The target is the addiction module toxin RelE: MTPRTQEKLRYAVAILETVQPIPTKFVKKLTNTDFYELRVSVDNEVRVILFAADNENINLASSVVLLNGFVKKSTKDYDKEITKAINILRRLL

The starting antibody Fv, with each chain numbered sequentially: VH: QVQLVQSGAEVKKPGASVKVSCKASGYTFTSSSLHWVRQAPGQGLEWMGRIYIRLGLAKYAPRLQDRVTMTRDTSTSTVYMELSSLRSEDTAVYYCARIYTKERRDYWGQGTTVTVSS VL: DVVMTQSPLSLPVTLGQPASISCKSSQSLLGRSRNTRLHWFQQRPGQSPRRLIYKVSDRSSGVPDRFSGSGSGTDFTLKISRVEAEDVGVYYCMQQGAFTATFGQGTRLEIK

Folding the sequences together gives this model.
């Protein structure tokens, strides 16, 4: 991951931690799942799968877990990455 | 209105297992988690674990993780807590609870008394 | 494991007088600026517990303003400004990690 991408990711995480309601350009619900995505667009469309551990509405949660990151190439990437996110969460539990 | 209704009292012998149910109503069951908390007679509250309903995944208290299993049935909006290899020290009231840190109100079941005696 | 230690374990109080309950954690509960996940619960005799205070100092719905919470880091306090008869019961602090939770041992409040 490039230094520019890392810096943008740190900024997006800071927004996630400090701003309410969280702007939709940074965080979006993944329909029909328990997950959200953190969105970072620099050179590539970088995504991080999020889990709101204590409330299904991320804007009400006090605990948000970052699971897996990937570069989005197409919408079909999500099925694979959601499966990875579930496996990561299982290991954390 | 949110309600958590638990199964009735149980009497068990040491070495047996017990399965307590908690039926939820009045909110979106699958988008939530539920806690299990127990209280031995005259003692304080002990957190047992938490189940994330849609995923069917749970985190257990380390002291109990070898003996406790939490499951759910989304078709009946019911969560189960099973404790195996029962000892007399497991005699307690067992509660299910909906505890979200930012919501203004928590909800608890009425409690299920489990008695382990020879 | 985070250990929560309450004091006193027994607290006799005269009606109308203030009460103060201490809760100390074995590790700092300082989070980022969003919140510290330290909560207080009340259990009246013969009843299920209920939450009084969440995030150190926020009162839950229906909780009278005579209940207040404060603290940071490892040291937290629940105060009742004027104890009433219905306040009899056991009070627990609880810390909540991302996935886990831990209760203190409880403080039994009684009217003398």
């Amino acid at each position: 991951m490039t230094p520019r991408t890392q810096e943008k990711l740190r900024y997006a995480v800071a927004i996630l931690e400090t701003v309410q309601p969280i702007p939709t350009k940074f965080v979006k619900k993944l329909t029909n799942t328990d997950f959200y995505e953190l969105r970072v667009s620099v050179d590539n469309e970088v995504r991080v799968i999020l889990f709101a551990a204590d409330n299904e509405n991320i804007n009400l949660a006090s605990s948000v877990v970052l699971l897996n990151g990937f570069v989005k190439k197409s919408t079909k990437d999500y099925d694979k990455e959601i499966t990875k996110a579930i496996n990561i969460l299982r290991r954390l539990l | 209105q949110v309600q958590l209704v638990q199964s009735g009292a149980e009497v068990k012998k040491p070495g047996a297992s017990v399965k307590v149910s908690c039926k939820a109503s009045g909110y979106t069951f699958t988008s939530s988690s539920l806690h299990w908390v127990r209280q031995a007679p005259g003692q304080g509250l002990e957190w047992m674990g938490r189940i994330y309903i849609r995923l069917g995944l749970a985190k257990y208290a380390p002291r109990l993780q070898d003996r406790v299993t939490m499951t759910r049935d989304t078709s009946t909006s019911t969560v189960y807590m099973e404790l195996s290899s029962l000892r007399s020290e497991d005699t307690a009231v067992y509660y299910c609870a909906r505890i979200y840190t930012k919501e203004r109100r928590d909800y608890w079941g009425q409690g299920t008394t489990v008695t382990v005696s020879s | 494991d985070v250990v929560m230690t309450q004091s006193p374990l027994s607290l006799p109080v005269t009606l109308g007088q203030p009460a103060s309950i201490s809760c100390k954690s074995s590790q700092s509960l300082l989070g980022r600026s969003r919140n510290t996940r330290l909560h207080w619960f009340q259990q009246r005799p013969g009843q299920s517990p209920r939450r009084l205070i969440y995030k150190v100092s926020d009162r839950s719905s229906g909780v009278p303003d005579r209940f207040s919470g404060s603290g940071s880091g490892t040291d937290f306090t629940l105060k009742i400004s004027r104890v009433e008869a219905e306040d009899v019961g056991v009070y627990y602090c609880m810390q909540q990690g991302a996935f886990t939770a831990t209760f203190g041992q409880g403080t039994r409040l009684e009217i003398k």

All the structures and binding effects we'll discuss are computed, not measured.

## Light S33G

Our first mutant carries light S33G, in CDR-L1, and computed binding goes up. The serine only grazes target E17, whereas the glycine makes a backbone-to-backbone hydrogen bond with it. Next door, light R32 gains hydrogen bonds to the target backbone at L16 and I58, and farther off, heavy L55 picks up target F35. Glycine's flexibility probably lets the loop settle closer. This becomes the template, the best design so far, on which we build.

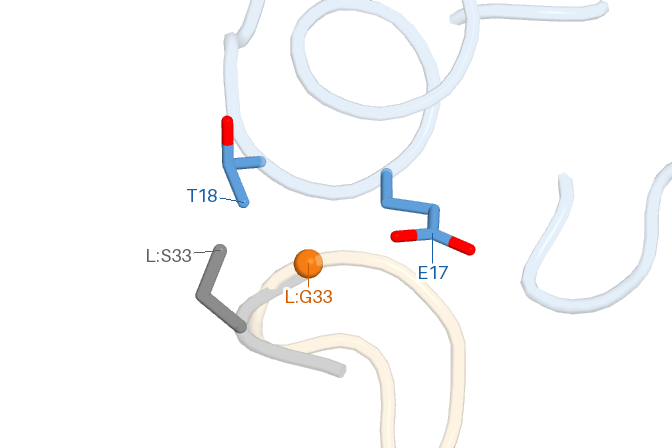
Light S33G near target E17 and T18, with the old side chain in gray, the new residue in orange and the target's residues in blue. Only one of the repeated predictions is pictured each time, with dashes for its possible hydrogen bonds; some don't hold up in repeat predictions, and the text doesn't count them.

## Light R32K and G33Y

Now take light R32K together with light G33Y. Computed binding goes down. In the template, the arginine hydrogen-bonds to the target backbone at L16, I58, A61 and S62, and lies against V64. Lysine merely brushes target E17. The tyrosine rests on E17 but loses glycine's backbone bond. Lysine probably cannot reproduce the bonding of arginine's broad guanidinium group, though either substitution could contribute.

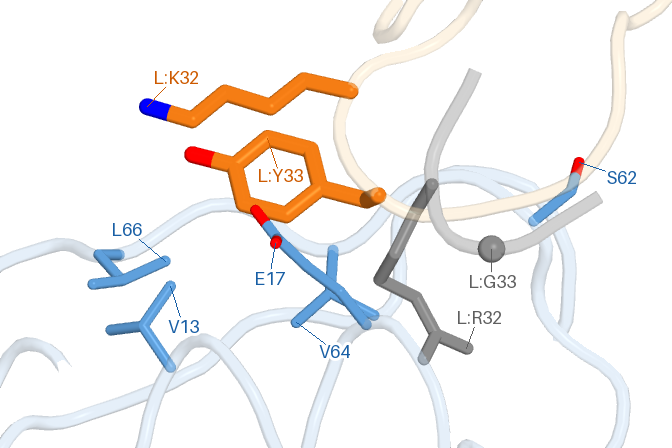
Light R32K and G33Y, with target residues including E17, S62 and V64.

## Heavy Y52F and light R32K

Pair light R32K with heavy Y52F, in CDR-H2, and computed binding goes down sharply. The template's tyrosine sits against target F51 and L93 and hydrogen-bonds to the backbone of A53. Phenylalanine keeps the ring but lacks the hydroxyl, so both chains may be losing polar anchors. That remains an inference, because this mutant cannot be placed reliably on the target.

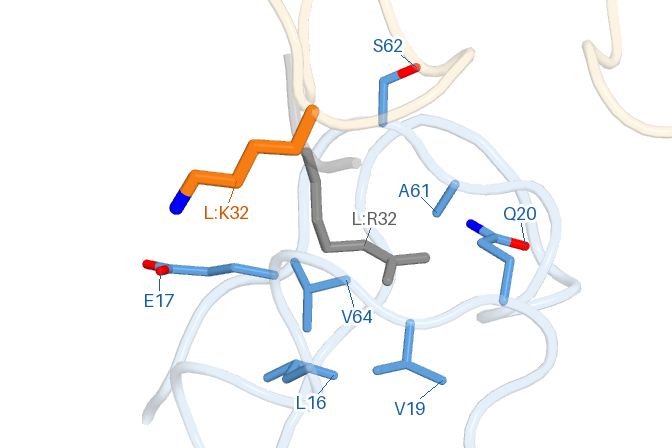
Light R32K laid onto the template's pose, with target residues including L16, Q20, A61 and S62.

## Heavy K59I

With heavy K59I alone, computed binding goes down a long way. This CDR-H2 lysine lies against L93, the last residue of the target sequence. Isoleucine might seem a natural partner for a leucine, yet no dependable arrangement of the complex emerges. Perhaps the end of the target chain suits a long side chain with a polar tip.

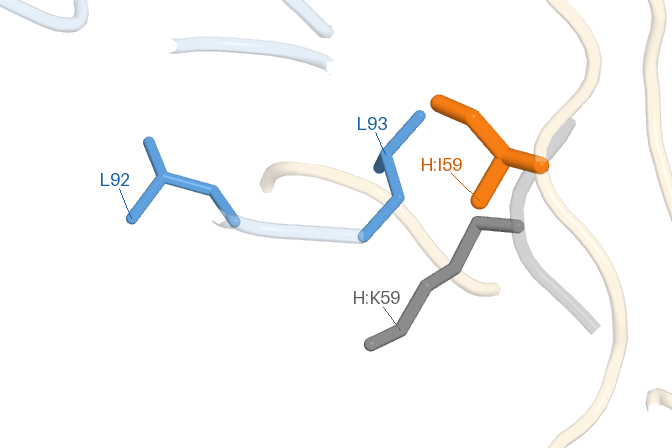
Heavy K59I beside target L92 and L93.

## Light G97Y and A98P

Over in CDR-L3, we combine light G97Y and A98P, and computed binding goes up. Both original residues only skim the target around D54 and S63. The proline now rests on S63, while the tyrosine finds no lasting contact. Light R32 also adds hydrogen bonds to target Q20 and the backbone of N59. The pair may help shape the loop, but we cannot divide the credit. Both join the template.

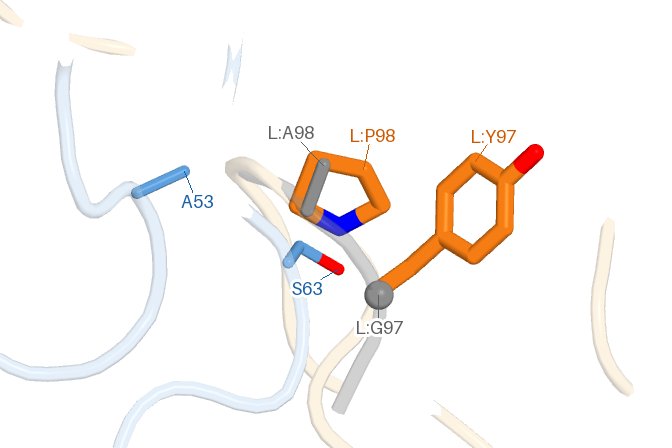
Light G97Y and A98P, with target A53 and S63.

## Heavy T101V and light R32P

This mutant has heavy T101V, in CDR-H3, and light R32P. Computed binding goes down steeply. The valine meets target D54, where threonine had only a glancing contact with E56. But proline reduces the arginine's whole network to a contact with target E17, and light N35 loses its bond to the backbone of target A61. Proline cannot donate hydrogen bonds, which makes it the likelier cause.

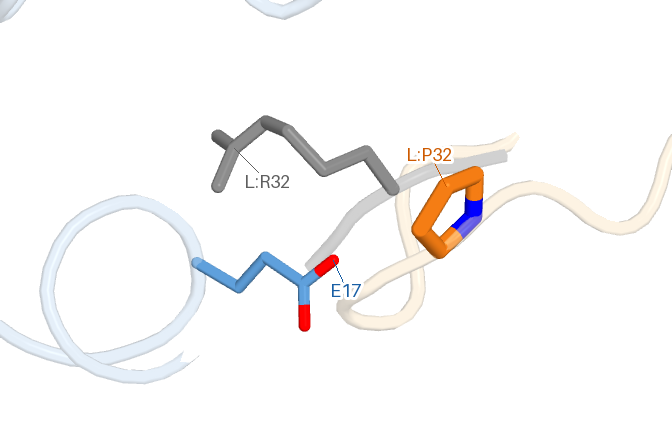
Light R32P next to target E17.

## Heavy K59L and light K55W

When heavy K59L comes with light K55W, in CDR-L2, computed binding goes far down. In the template, heavy K59 touches target L93 and hydrogen-bonds to its backbone, while light K55 hardly reaches target L60. The mutant's placement is too uncertain to read contacts from. Leucine, like isoleucine, has no polar tip, but the bulky tryptophan could also be responsible.

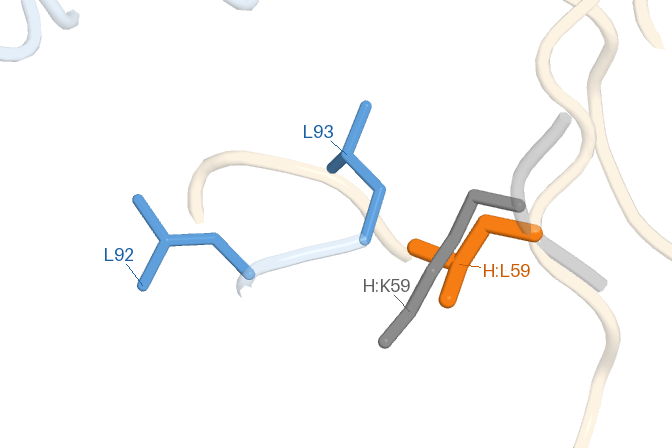
Heavy K59L, with target L92 and L93.

## Heavy K102R

Heavy K102R keeps a positive charge in CDR-H3, and computed binding goes down markedly. The lysine has no stable partner in this template, whereas arginine hydrogen-bonds to target Q20 and the backbone of L60. Meanwhile, heavy L55 loses target F35 and F51, and light R32 loses its bond to target L16. The new contacts seem to come at the expense of more useful ones elsewhere.

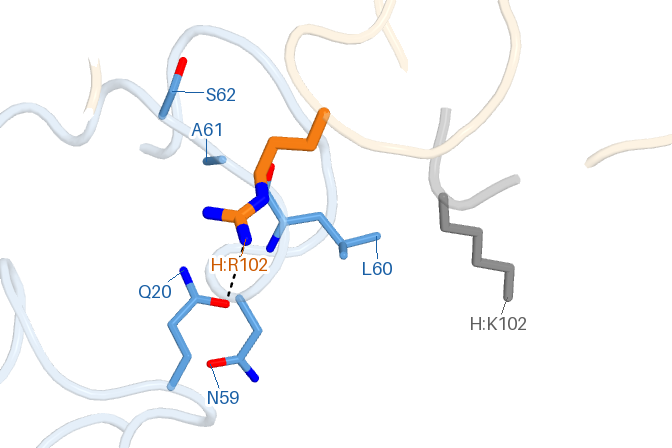
Heavy K102R, with target Q20 and the stretch from N59 to S62.

## Light A101L

Next comes light A101L, in CDR-L3. Here computed binding goes up, although neither alanine nor leucine makes a persistent contact with the target. In the other chain, the backbones of heavy Y100 and T101 gain hydrogen bonds to target N55, and heavy K102 meets target E56. Light R32 lets go of target N59, and light P98 of target S63. The benefit looks indirect, perhaps through repositioning of CDR-H3. We carry the leucine forward.

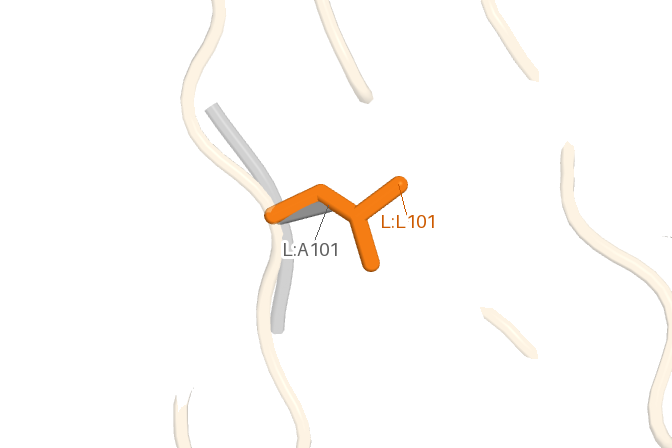
Light A101L, with no target residue close enough to be drawn.

## Light R32G

Light R32G removes a side chain entirely, and computed binding goes down sharply. The bonds to target L16, Q20, I58, A61 and S62 vanish, leaving a faint touch on E17, and light G33 loses its backbone bond too. Light R34 takes over the target backbone at L16, I58 and A61, evidently without making up the difference. This single substitution shows that light R32 matters in its own right.

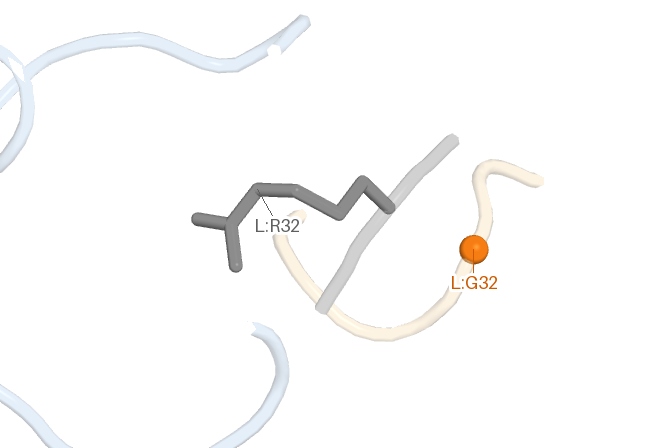
Light R32G, with no target residue within drawing range.

## Heavy L57V and light G31K

Put heavy L57V, in CDR-H2, with light G31K, in CDR-L1, and computed binding goes down by a wide margin. Valine retains leucine's contacts with target R90 and L93. The glycine was just within reach of target S62, and the lysine finds no regular partner. Those local changes explain little. The cost may lie elsewhere, as heavy L55 leaves target F35 and F51 and heavy Y100 loses its bond to target N55.

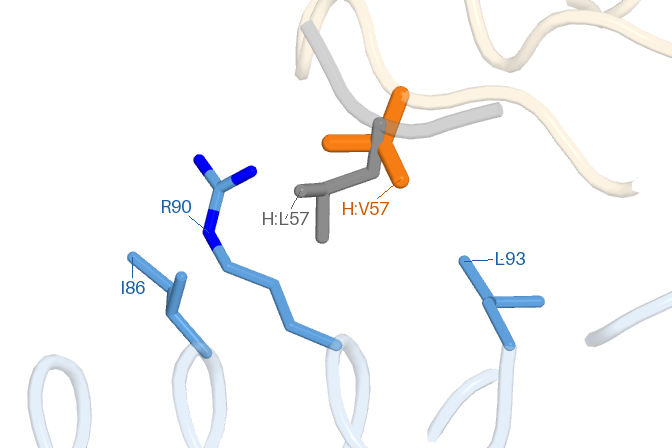
Heavy L57V among target I86, R90 and L93.

## Heavy L55K

What about heavy L55K by itself? Computed binding goes far down. This CDR-H2 leucine nestles against target F35, F51 and I86, and lysine keeps only I86. Heavy Y100 also loses hydrogen bonds to target N55 and L60. A charged amine is probably a poor fit for this hydrophobic patch, where leucine can be buried at little cost.

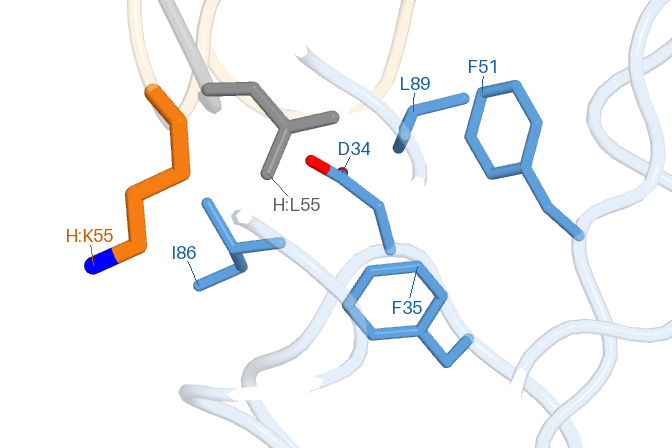
Heavy L55K, with target residues including F35, F51 and I86.

## Heavy S32R and R54N

We now combine heavy S32R, in CDR-H1, with heavy R54N, in CDR-H2. Computed binding goes down. The new arginine leans on target E56, which serine scarcely reached. The asparagine hydrogen-bonds to target D34, but gives up the salt bridge there and the contacts with N32 and T33. Losing that charge pair is a plausible cost, although CDR-H3 also sheds contacts with target N55 and E56.

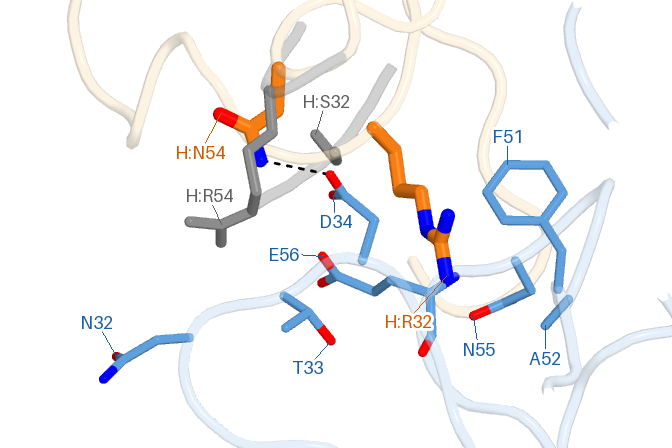
Heavy S32R and R54N, with target residues including N32, T33, D34 and E56.

## Heavy L55Y and L57V

For heavy L55Y plus heavy L57V, computed binding goes down. The tyrosine keeps target F35 and I86, adds D34 and bonds through its backbone to R90, but it misses F51. The valine holds target R90 and L93 and adds L89, while heavy Y100 stops resting on target L60. Leucine's shape may fit beside target F51 better than a ring does, but this pair doesn't isolate that.

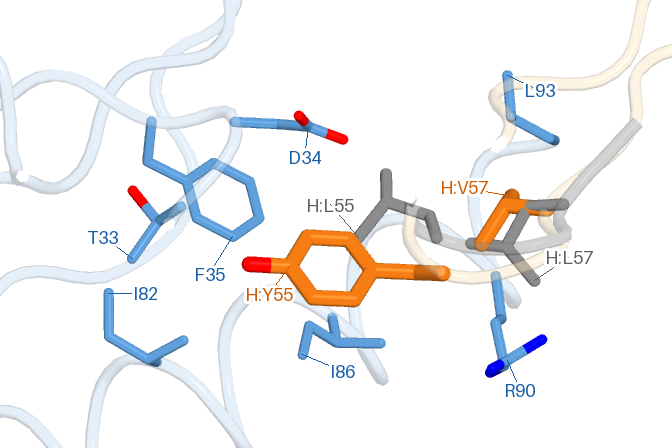
Heavy L55Y and L57V, with target residues including F35, I86, R90 and L93.

## Heavy T101V and K102R

Bringing heavy T101V and K102R together sends computed binding down. In the current template, these positions use their backbones to hydrogen-bond to target N55 and E56. In the mutant, valine sits against target D54 and arginine turns to Q20 and L60. Heavy Y100 trades its bonds to target N55 and L60 for one to E56. The loop appears to adopt a less favorable arrangement.

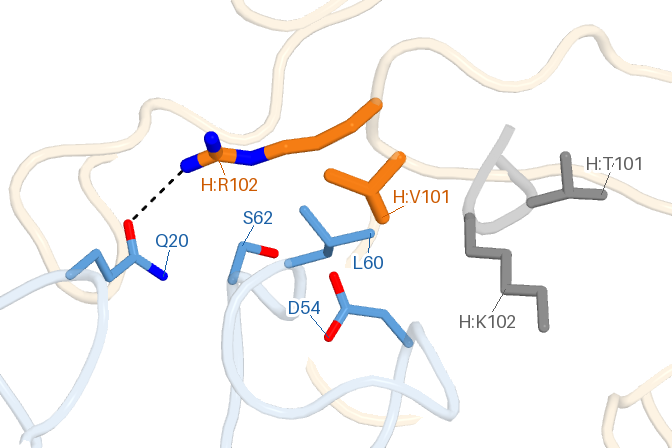
Heavy T101V and K102R, with target Q20, D54, L60 and S62.

## Heavy K59Y

With heavy K59Y, computed binding goes down. Tyrosine preserves the contact with target L93 and adds a hydrogen bond to the backbone of L89, so the contacts don't explain the decline. The drop is milder than isoleucine's on an earlier template, which would fit a polar tip helping and lysine's charge or flexibility helping further.

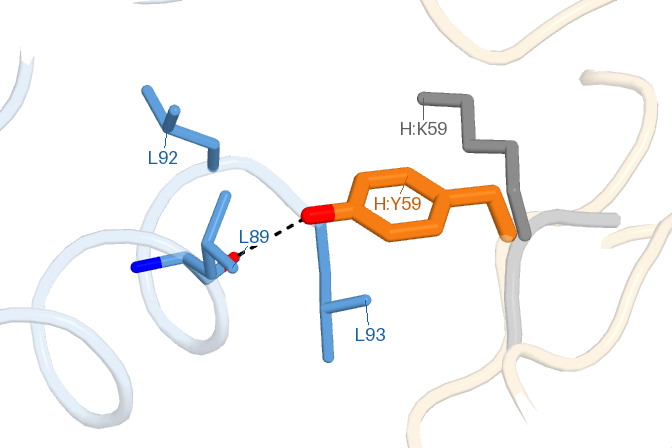
Heavy K59Y beside target L89, L92 and L93.

## Heavy T101V

Here is heavy T101V on its own, and computed binding goes down. Threonine's backbone bond to target N55 gives way to marginal contact with N55 and E56. Heavy Y100 loses target L60, and heavy K102 shifts from target E56 to L60. Valine is nearly the same size as threonine, so the hydroxyl may help hold the loop's shape.

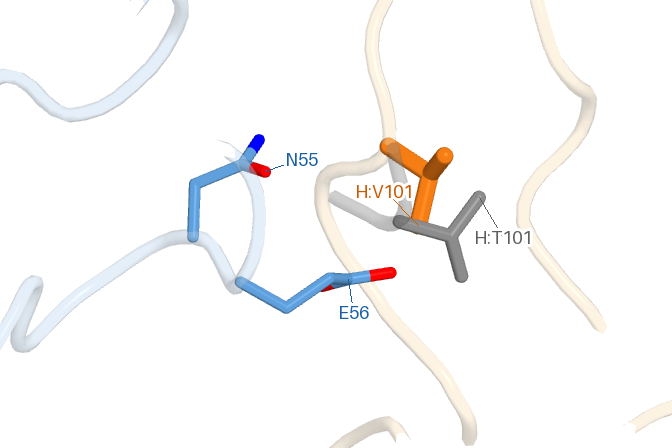
Heavy T101V near target N55 and E56.

## Heavy R50Y

Make the substitution heavy R50Y, in CDR-H2, and computed binding goes down steeply. The arginine hydrogen-bonds to the backbone of target A53. A rigid, neutral tyrosine may be unable to reach the same spot, but we have no trustworthy structure of this complex to check.

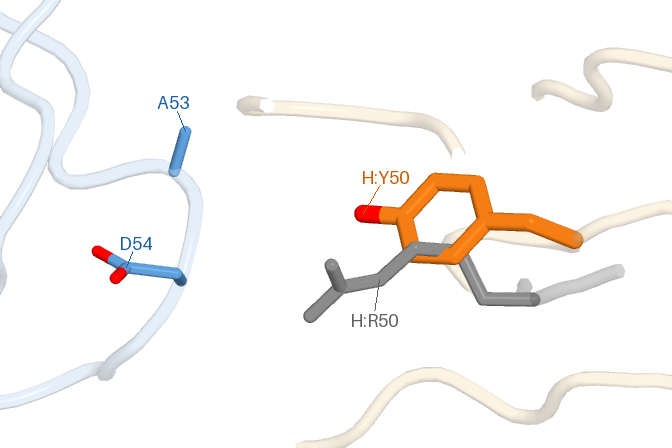
Heavy R50Y, with target A53 and D54.

The best design overall carries light S33G, G97Y, A98P and A101L, with the heavy chain unchanged. Its computed binding is far above that of the start, and its interface is predicted with confidence.

Here is its sequence: VH: QVQLVQSGAEVKKPGASVKVSCKASGYTFTSSSLHWVRQAPGQGLEWMGRIYIRLGLAKYAPRLQDRVTMTRDTSTSTVYMELSSLRSEDTAVYYCARIYTKERRDYWGQGTTVTVSS VL: DVVMTQSPLSLPVTLGQPASISCKSSQSLLGRGRNTRLHWFQQRPGQSPRRLIYKVSDRSSGVPDRFSGSGSGTDFTLKISRVEAEDVGVYYCMQQYPFTLTFGQGTRLEIK

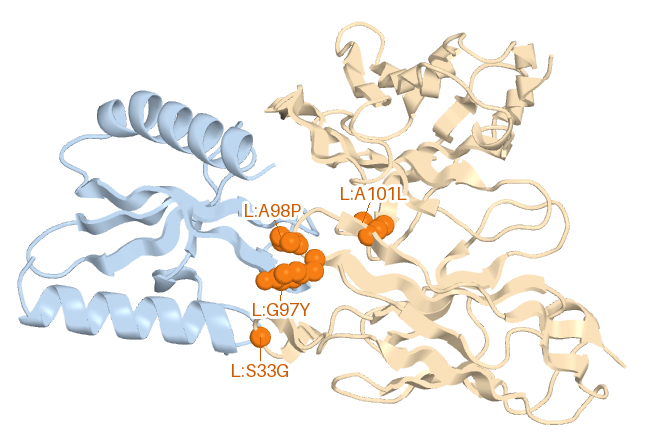
The whole final complex, with the target in pale blue, the binder in pale orange and the side chains that differ from the start as orange spheres.

So what does RelE want from a binder? On the light chain, the predictions favor arginine at 32, bonding to the target backbone around L16, I58 and A61, with a flexible glycine at 33 beside it. Light F99, which we never vary, covers the hydrophobic surface around target F51, V65 and L89. Around it, the light Y97 and P98 pair and light L101 are favored despite little direct contact.

On the heavy chain, the predictions favor leucine at 55 against target F35, F51 and I86, arginine at 50 reaching target A53, and lysine at 59 beside target L93. In CDR-H3, they prefer heavy T101 and K102, whose backbones meet target N55 and E56. Heavy Y52, heavy L57 and the salt bridge from heavy R54 to target D34 also look worth keeping, though that evidence comes from paired substitutions.

The predictions argue against replacing light R32, putting charge into the hydrophobic patch, or placing purely hydrophobic side chains at heavy 59 or 101. They also disfavor substitutions that add a local contact while pulling these anchors away from the target.